Binder residues against a RidA family protein, substitution by substitution

The target is a RidA family protein from an alphaproteobacterium, and the sequence used may be one domain of it. RidA proteins are best known for clearing reactive enamine and imine intermediates. The binder is a 68-residue minibinder. Structures and outcomes here are all model predictions, plausible but not tested at the bench.

Target sequence: MEKSMELLGSPIRTAAGIVPLSAAVRSGNLIFLSGQLALRDGALQGSDIAAQTGVVFDNIEVVLADAGSSLSQVVKATIWLRQASDFGEFNQLYATRFGDHRPARSAVVSELLIEGALVEIEVVAETAA
Starting binder: MLSDEEFLELLREGRLRIEKVVKPEDDPNSYYVLYKDLETGKYYLVRYINSENSPNGRDYREVYEVEV

Predicted structure:
Amino acid sequence: MEKSMELLGSPIRTAAGIVPLSAAVRSGNLIFLSGQLALRDGALQGSDIAAQTGVVFDNIEVVLADAGSSLSQVVKATIWLRQASDFGEFNQLYATRFGDHRPARSAVVSELLIEGALVEIEVVAETAA
Amino acid sequence: MLSDEEFLELLREGRLRIEKVVKPEDDPNSYYVLYKDLETGKYYLVRYINSENSPNGRDYREVYEVEV
Repeated sequence: MEKSMELLGSPIRTAAGIVPLSAAVRSGNLIFLSGQLALRDGALQGSDIAAQTGVVFDNIEVVLADAGSSLSQVVKATIWLRQASDFGEFNQLYATRFGDHRPARSAVVSELLIEGALVEIEVVAETAA
Repeated sequence: MLSDEEFLELLREGRLRIEKVVKPEDDPNSYYVLYKDLETGKYYLVRYINSENSPNGRDYREVYEVEV
């Protein structure tokens, strides 16, 4: 019986040092992702909710694939939206990206730490069996 | 048309930029994303399809390399 926890993804380095987070952590058959923002190479991409949601889902797909999982294996999604008025458009794109899969979900309005960010999504997924 | 695996590799390489997202009124179960590959200059038009209207009943996307 060995411990089944693994930190996933390369450390993120800045001028101030290594950022204290992993892209994902696998614990048993569950994979916990850090919250994803519409960042590419450290810069925010997209000026509206549609573009940023696309980038966030693209980032999530890459992290999940590297961890041996996929969007169809997501069990929980937590969404922080900057503005309530964006929810309708966000939700349509969200539903399309998950298809017929409907993970457990929480969605709230909140300020976000990255200037200009409109959405952040955190997911928990199962590993591929 | 690219496979999902080929497109995912492009995403993993971090070189695609979203140029445009369109939610067409005449196709309410889809949206389209135009990506530019910043290393090759090629464009990919990706259709994301709501699985309720997918033949397989699962989410999927269609990836087309396009000329601009």

The site on the target is mostly helical. One helix offers small and greasy residues (Ala50, Gly54, Val55, Val62, Ala65) interspersed with acids (Asp58, Glu61, Asp66). A second offers Gln92, Leu93 and Thr96, then Arg97 and Phe98, and leads into a loop at Gly99 and Asp100. Arg40 sits on a separate loop.

In the starting model, binder Leu8, Leu11 and Arg12 lay along the first target helix, as did Ile18 and Val21. Binder Tyr31 and Tyr48 sat against target Arg97, and binder Arg61 paired with target Glu61. Each mutant below was built from the running best, which at first was this starting design.

The first mutant carried Leu11→Lys, Tyr31→Glu, Tyr48→Ser and Asp59→Ser. In the old binder, Leu11 packed against target Asp58, Tyr31 packed on Leu93, Thr96 and Arg97 and hydrogen-bonded to Arg97, Tyr48 packed on Arg97, and Asp59 lay against Phe98. This variant of the binder lost a great deal of predicted affinity, so the running best stayed. The model could not place the mutant reliably, so its new contacts are unknown. Losing two aromatic rings beside target Arg97 probably hurt.

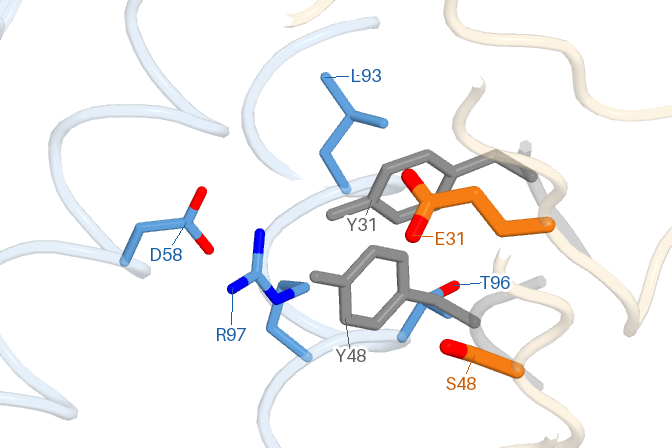
Binder Tyr31→Glu and Tyr48→Ser, with the old side chains gray, the new ones orange, and target Asp58, Leu93, Thr96 and Arg97 blue. Here and below, any dashes link polar atoms that lie close in one sampled model; the discussion ignores those that don't recur across predictions.

Next came Tyr48→Phe, Asn50→Arg, Gly57→Gln and Arg61→Gln. Tyr48 packed on target Arg97, and Arg61 formed a salt bridge with target Glu61 while sitting near the like-charged Arg97. Asn50 and Gly57 only grazed target Thr96 and Asp100. The binder bearing these four was predicted to engage the target far less tightly than the running best, which was kept. No dependable pose came out. One likely cost is the charge at position 61, since Gln cannot form a salt bridge with Glu61.

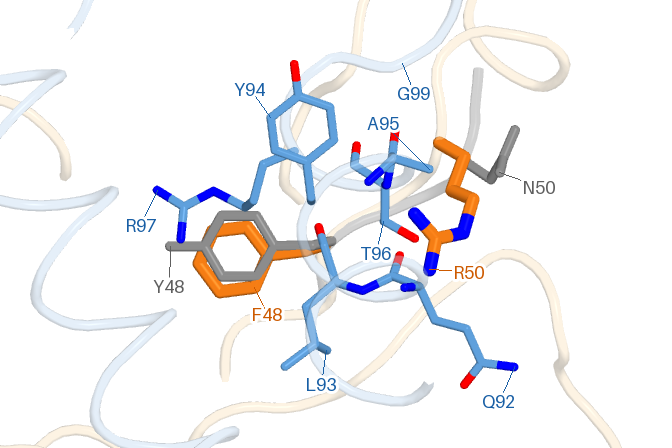
Binder Asn50→Arg and Tyr48→Phe, laid onto the earlier design's pose, near target Gln92 through Arg97 and Gly99.

The next mutant combined Leu11→Tyr, Tyr31→Trp, Ser51→Thr and Asp59→Glu. Leu11 met target Asp58, and Tyr31 held Leu93, Thr96 and Arg97. Ser51 packed on target Gly99 and hydrogen-bonded to the backbone of Asp100, while Asp59 touched Phe98. With these introduced, the modelled complex was much weaker, and the running best did not change. The new arrangement could not be resolved with confidence. Three of the four side chains grew and the fourth, Trp, is bulkier still than Tyr, so crowding is a reasonable suspicion.

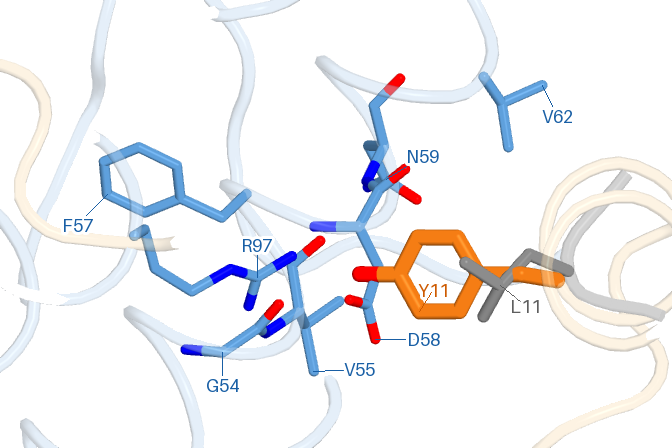
Binder Leu11→Tyr, laid onto the earlier design's pose, with target Gly54, Val55, Phe57, Asp58, Asn59, Val62 and Arg97.

Then Leu8→Asn and Tyr31→Arg were evaluated together. Leu8 packed on target Glu61 and Ala65, and Tyr31 made its usual contacts with Leu93, Thr96 and Arg97. The result was computed to be a far looser binder than the running best, which carried on unaltered. Again there was no pose worth reading in detail. Arg31 would put a positive charge where target Arg97 already supplies one, which may explain part of the loss.

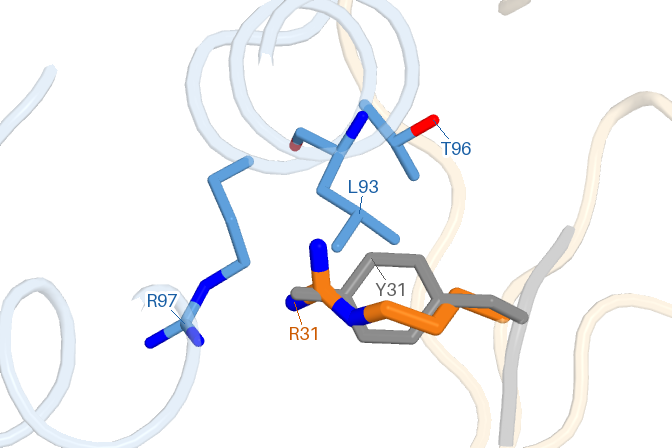
Binder Tyr31→Arg, laid onto the earlier design's pose, with target Leu93, Thr96 and Arg97.

Leu16→Phe and Arg61→Gln followed. Leu16 hydrogen-bonded to target Arg40 through its own backbone, and Arg61 held its salt bridge with target Glu61. Here is the call: predicted binding was down, and by a lot, so the running best stood. The mutant's contacts could not be assigned. Removing the charge that answered Glu61 is a likely contributor, though Phe16 was changed at the same time.

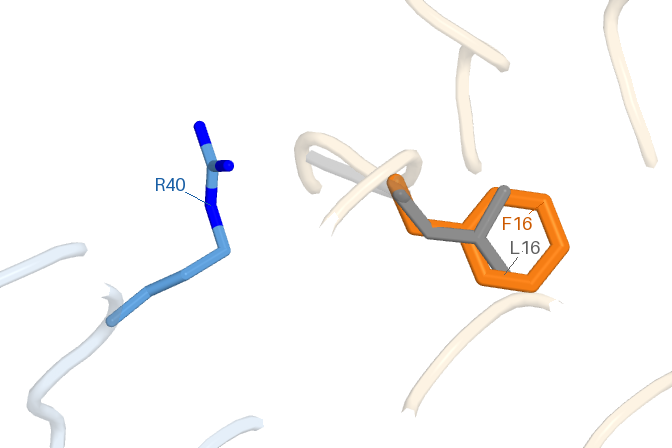
Binder Leu16→Phe, with target Arg40.

The next variant held Leu11→Ser, Arg12→Glu, Tyr31→Glu and Arg61→Lys. Leu11 touched target Asp58, Arg12 packed on Val62 and bridged to Asp66, Tyr31 covered Leu93, Thr96 and Arg97, and Arg61 paired with Glu61. Toward the target it was predicted to be much the weaker binder, and the running best was retained. The model did not settle on a convincing interface. Glu12 would face target Asp66 with the same charge, a probable source of repulsion.

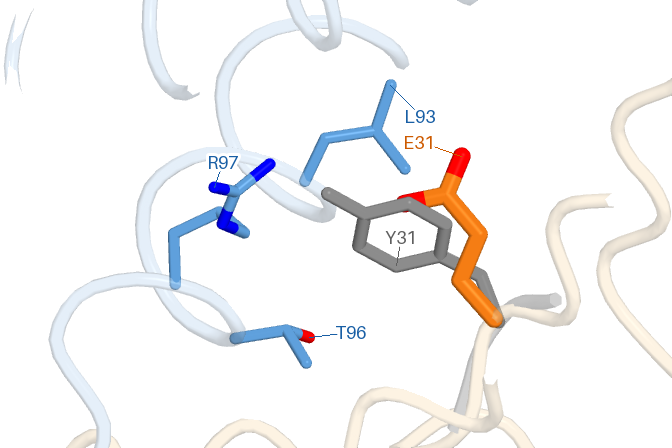
Binder Tyr31→Glu, laid onto the earlier design's pose, with target Leu93, Thr96 and Arg97.

Leu11→Met, Leu16→Trp, Lys23→Leu and Gly57→Ser were then combined. Leu11 packed on target Asp58, Leu16 gave its backbone hydrogen bond to Arg40, Lys23 lay on Gln92, and Gly57 skimmed Asp100. This variant lost much of its predicted affinity, leaving the running best in place. With no trustworthy pose, the loss cannot be assigned to any one of the four. The large Trp16 ring is one candidate.

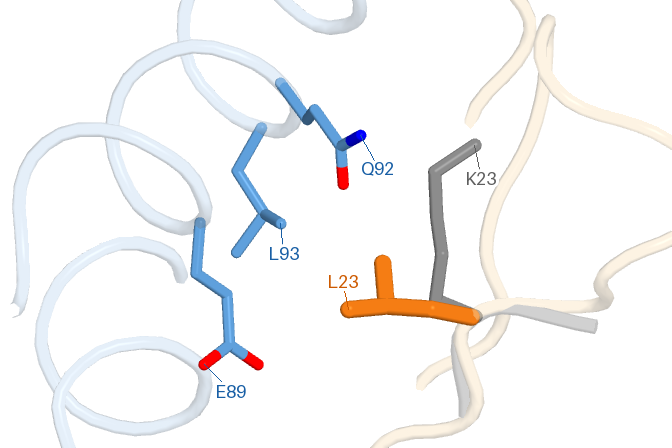
Binder Lys23→Leu, with target Glu89, Gln92 and Leu93.

Another mutant had Leu8→Tyr, Arg12→Lys, Asn50→Arg and Arg61→Thr. Leu8 rested on target Glu61 and Ala65, Arg12 on Val62 with a salt bridge to Asp66, Asn50 just reached Thr96, and Arg61 bridged to Glu61. The binder was modelled as engaging the target far less tightly than the running best, which was kept. Its contacts remained unclear. Thr61 has no charge to offer Glu61, which probably counted against it.

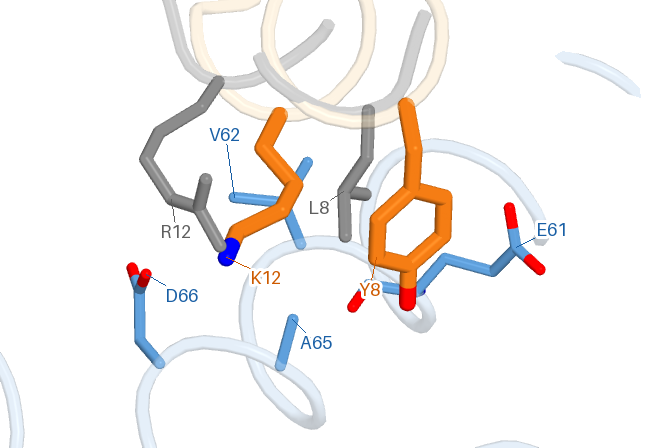
Binder Arg12→Lys and Leu8→Tyr, laid onto the earlier design's pose, with target Glu61, Val62, Ala65 and Asp66.

Leu11→Met and Tyr35→Phe made a smaller pair. Both old residues packed on target Asp58, and Tyr35 also hydrogen-bonded to it. When the two were introduced, the complex was expected to be much weaker, so the running best was unchanged. The model gave no firm placement. Phe35 lacks the hydroxyl that Tyr35 used toward Asp58, and that is the simplest suspect.

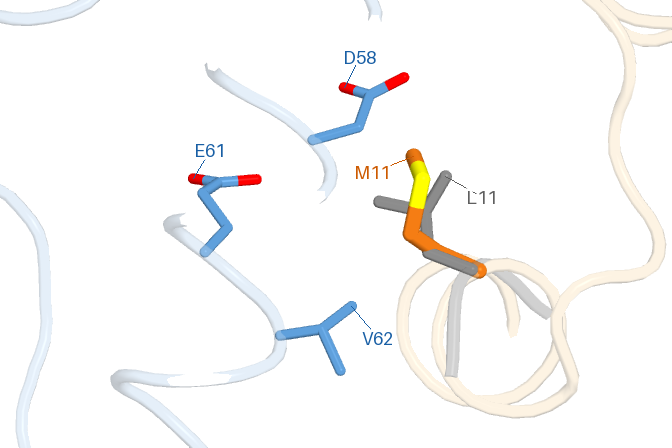
Binder Leu11→Met, laid onto the earlier design's pose, with target Asp58, Glu61 and Val62.

Next under evaluation were Arg17→Glu, Lys23→Leu, Pro28→Lys and Arg58→Pro. Arg17 brushed target Arg40 and Gln45, Lys23 packed on Gln92, Pro28 had no lasting contact, and Arg58 grazed Ser72. The result was predicted to be a far tighter binder than the running best, and it took over that role with all four substitutions. Leu23 now packed on target Glu89, Gln92 and Leu93, and Lys28 lightly touched Gln92 and Thr96. Glu17 stayed near Arg40 and Gln45, while Pro58 touched nothing. Elsewhere, binder Asn50 packed on Thr96, and Pro55 on Leu71 and Ser72. Greasy contact by Leu23 and the removal of like charge near Arg40 both plausibly helped, but the four were never separated.

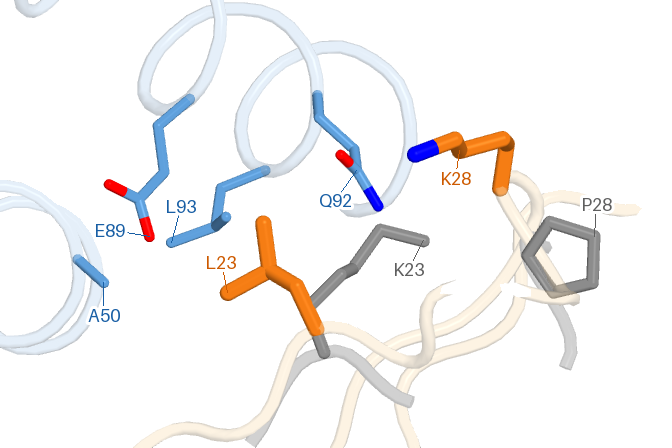
Binder Lys23→Leu and Pro28→Lys, with target Ala50, Glu89, Gln92 and Leu93.

On that new background came Glu13→Gln and Asp59→Ala. Neither old residue had a steady contact with the target. Here is the call: predicted binding was down, plainly though not drastically, and the running best stayed. The new side chains touched nothing either. However, binder Pro55 lost its packing on target Leu71 and Ser72, and Asn56 lost a hydrogen bond to Ser72, while Leu8 gained Val62. The weaker loop contacts fit the result, but why they slipped is not evident.

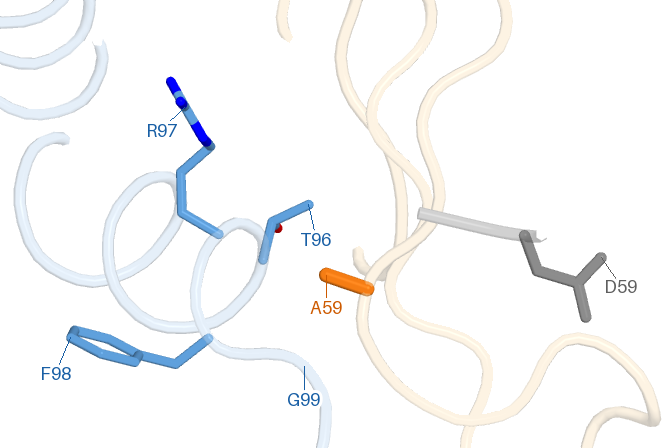
Binder Asp59→Ala, with the old binder laid onto the new pose, near target Thr96, Arg97, Phe98 and Gly99.

Arg12→Lys and Glu17→Asp were both charge-preserving. Arg12 packed on target Val62 and bridged to Asp66, and Glu17 lightly touched Arg40 and Gln45. Toward the target, this variant was predicted to be the weaker binder, and it was not carried forward. Lys12 kept both of the old contacts, and Asp17 packed on Arg40 and formed a salt bridge with it. The contacts therefore do not account for the drop.

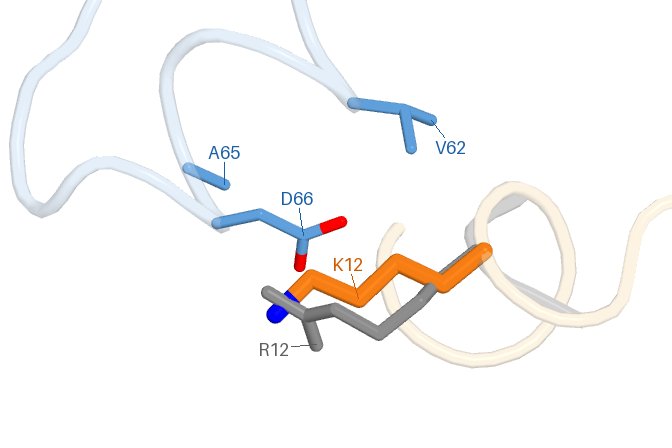
Binder Arg12→Lys, with target Val62, Ala65 and Asp66.

The next mutant joined Leu16→Phe, Leu38→Tyr, Glu52→Lys and Arg61→Tyr. Leu16 used its backbone to hydrogen-bond target Arg40, Leu38 and Glu52 grazed Arg40 and Asp100, and Arg61 bridged to Glu61. This variant lost a great deal of predicted affinity, and the running best held. No believable pose emerged. Tyr61 cannot replace a positive charge opposite Glu61, which likely mattered.

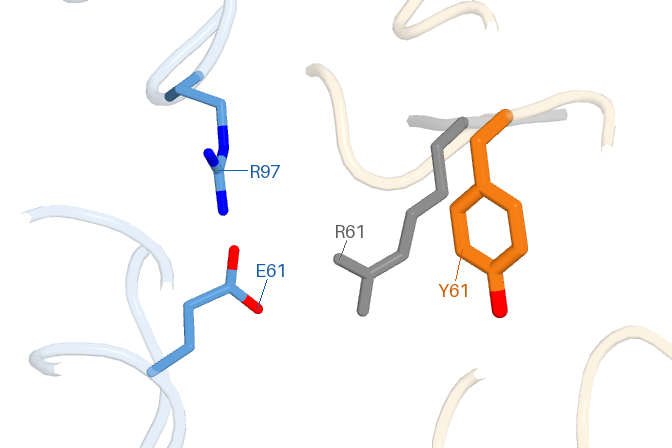
Binder Arg61→Tyr, with target Glu61 and Arg97.

Gly14→Glu and Tyr60→Glu were tried together. Gly14 just touched target Arg40, whereas Tyr60 packed on and hydrogen-bonded to both Glu61 and Arg97. The mutant was computed to engage the target less tightly than the running best, which remained. Glu14 hydrogen-bonded to the backbone of target Asp41 but also placed like charge beside it. Glu60 had no steady contact, and the Pro55 and Asn56 contacts with Leu71 and Ser72 disappeared, though Leu8 gained Val62. A second acid near Glu61 was probably unwelcome.

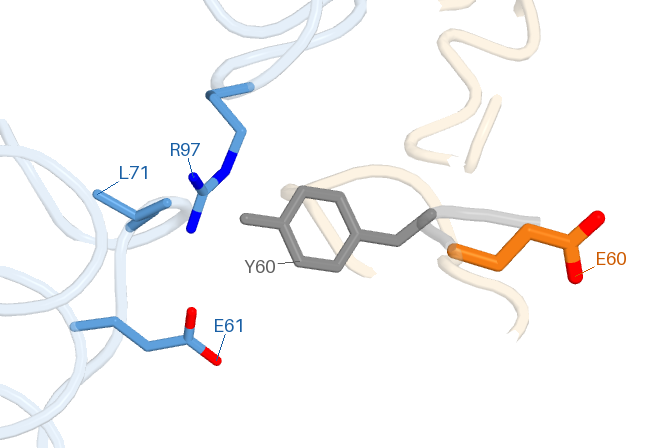
Binder Tyr60→Glu, with target Glu61, Leu71 and Arg97.

Ile18→Val came with Ser54→Gln. Ile18 packed on target Gly54 and Val55, and Ser54 shared a backbone-to-backbone hydrogen bond with Asp100. With both in place, the predicted complex was much weaker, so neither was kept. Val18 packed on Ala51 and Val55, and binder Val21 picked up Ala51. Gln54 lost the link to Asp100, and Asn56 lost Ser72. The lost hydrogen bonds are the likelier cause, since the greasy contacts largely survived.

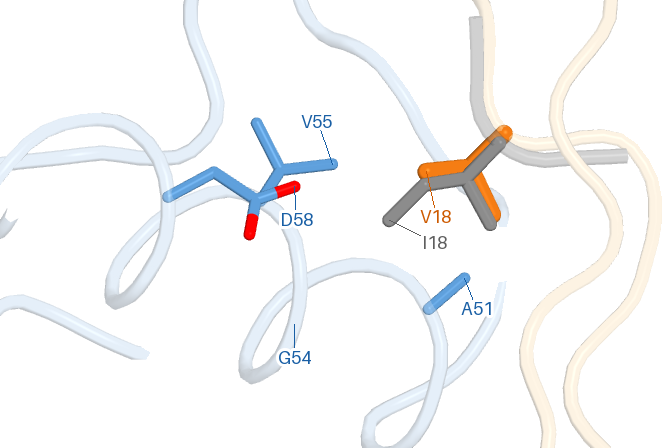
Binder Ile18→Val, with target Ala51, Gly54, Val55 and Asp58.

Asn29→Ser and Tyr60→Trp were evaluated next. Asn29 grazed target Thr96, and Tyr60 had its packing and hydrogen bonds with Glu61 and Arg97. The result was predicted to be a looser binder than the running best, which did not change. Ser29 behaved as Asn29 had. Trp60 packed only on Glu61, losing Arg97 and both hydrogen bonds, while Leu8 gained Ala65. Trp lacks the Tyr hydroxyl, which may be why.

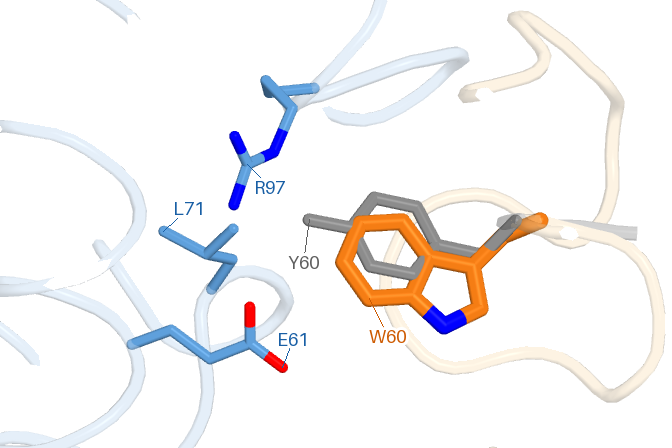
Binder Tyr60→Trp, with target Glu61, Leu71 and Arg97.

Then came Tyr31→Phe and Tyr48→His. Tyr31 packed on target Leu93, Thr96 and Arg97 and hydrogen-bonded to Arg97, on which Tyr48 also packed. Here is the call: predicted binding was down, heavily, and the running best stayed. Phe31 kept all the packing but not the hydrogen bond. His48 packed on Arg97 and gained a hydrogen bond to it. Leu8 picked up Val62 and Asp59 picked up Leu71, but Pro55 and Asn56 lost Leu71 and Ser72. Losing the Tyr31 hydroxyl probably contributed, though the size of the drop is not fully explained.

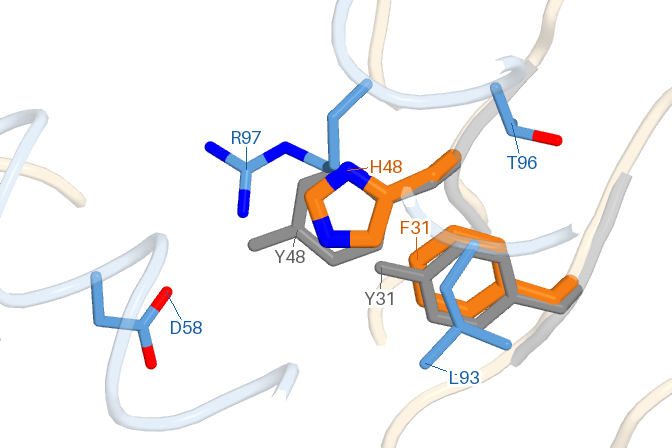
Binder Tyr31→Phe and Tyr48→His, with target Asp58, Leu93, Thr96 and Arg97.

Another variant carried Lys28→Thr, Tyr31→Gln, Asn50→Ile and Arg61→Asn. Lys28 lightly touched target Gln92 and Thr96, Tyr31 held Leu93, Thr96 and Arg97, Asn50 packed on Thr96 and Gly99, and Arg61 bridged to Glu61. Toward the target it was predicted to be far the weaker binder, and the running best was kept. The pose was too uncertain to interpret. Losing the aromatic ring at 31 and the charge at 61 together would be expected to hurt.

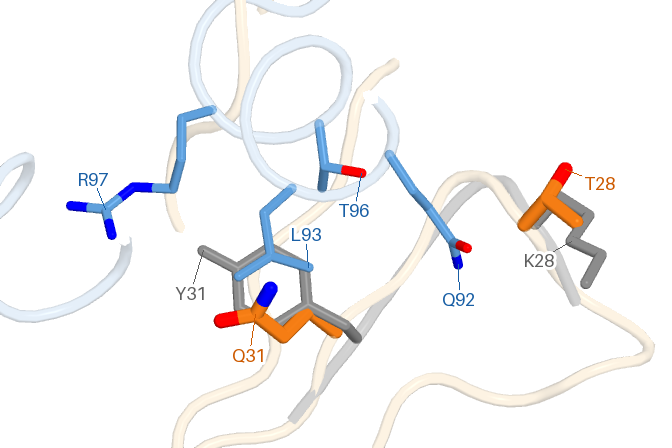
Binder Tyr31→Gln and Lys28→Thr, laid onto the earlier design's pose, with target Gln92, Leu93, Thr96 and Arg97.

Val33→Ala and Val63→Ile were paired next. Neither valine had a steady contact with the target. This variant gained predicted affinity, a plain improvement, and became the running best with both substitutions. Ala33 and Ile63 did not touch the target either. Binder Leu8 gained packing on Val62, while binder Asp4 came near the like-charged Glu61. These contacts do not clearly explain the gain; an indirect effect through the binder's own packing is possible.

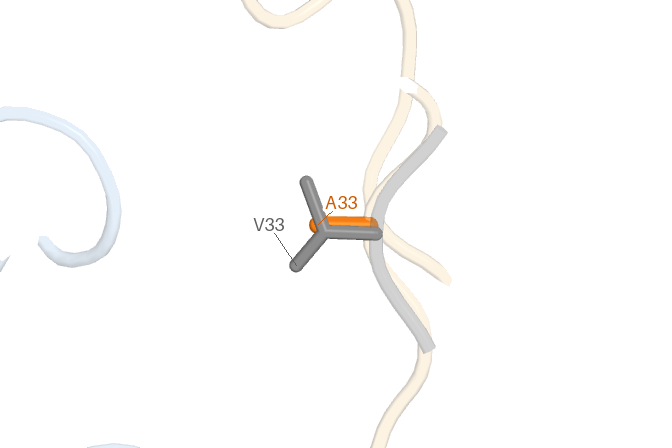
Binder Val33→Ala, where no target residue is close enough to be drawn.

That mutant is the overall best, and is predicted to bind far more strongly than the starting design. It carries Arg17→Glu, Lys23→Leu, Pro28→Lys, Val33→Ala, Arg58→Pro and Val63→Ile.

Final binder: MLSDEEFLELLREGRLEIEKVVLPEDDKNSYYALYKDLETGKYYLVRYINSENSPNGPDYREIYEVEV

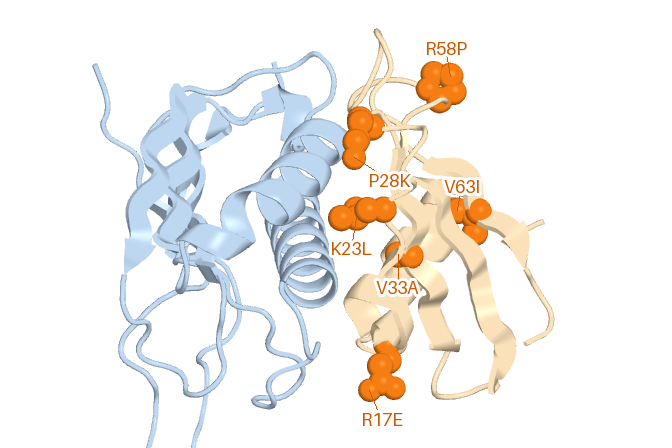
The whole final complex, with the target pale blue, the binder pale orange, and side chains that differ from the start shown as orange spheres.

What does this target want from a binder? The predictions favor keeping Tyr31 as the aromatic anchor on target Leu93, Thr96 and Arg97: Glu, Trp, Arg, Phe and Gln all appeared in much weaker mutants. They also favor Arg at 61 opposite target Glu61, where even Lys did not rescue its mutant, and Tyr at 60, where Glu and Trp both coincided with losses. Tyr48 against Arg97 and Tyr35 against Asp58 look worth keeping too. Along the first target helix, the best model uses greasy side chains at 8, 11, 18 and 21, with Arg12 reaching Asp66. At 23, Leu suits the patch formed by Glu89, Gln92 and Leu93, though it also appeared in one failed combination. An acid at 17 fits beside target Arg40. The loop from 50 to 56 should keep its contacts with Thr96, Asp100, Leu71 and Ser72.

What to avoid is acid facing Glu61 or Asp66, extra positive charge by Arg97, and the loss of hydroxyls that hydrogen-bond. Every mutant changed at least two residues, so these are leanings drawn from combinations, not isolated effects.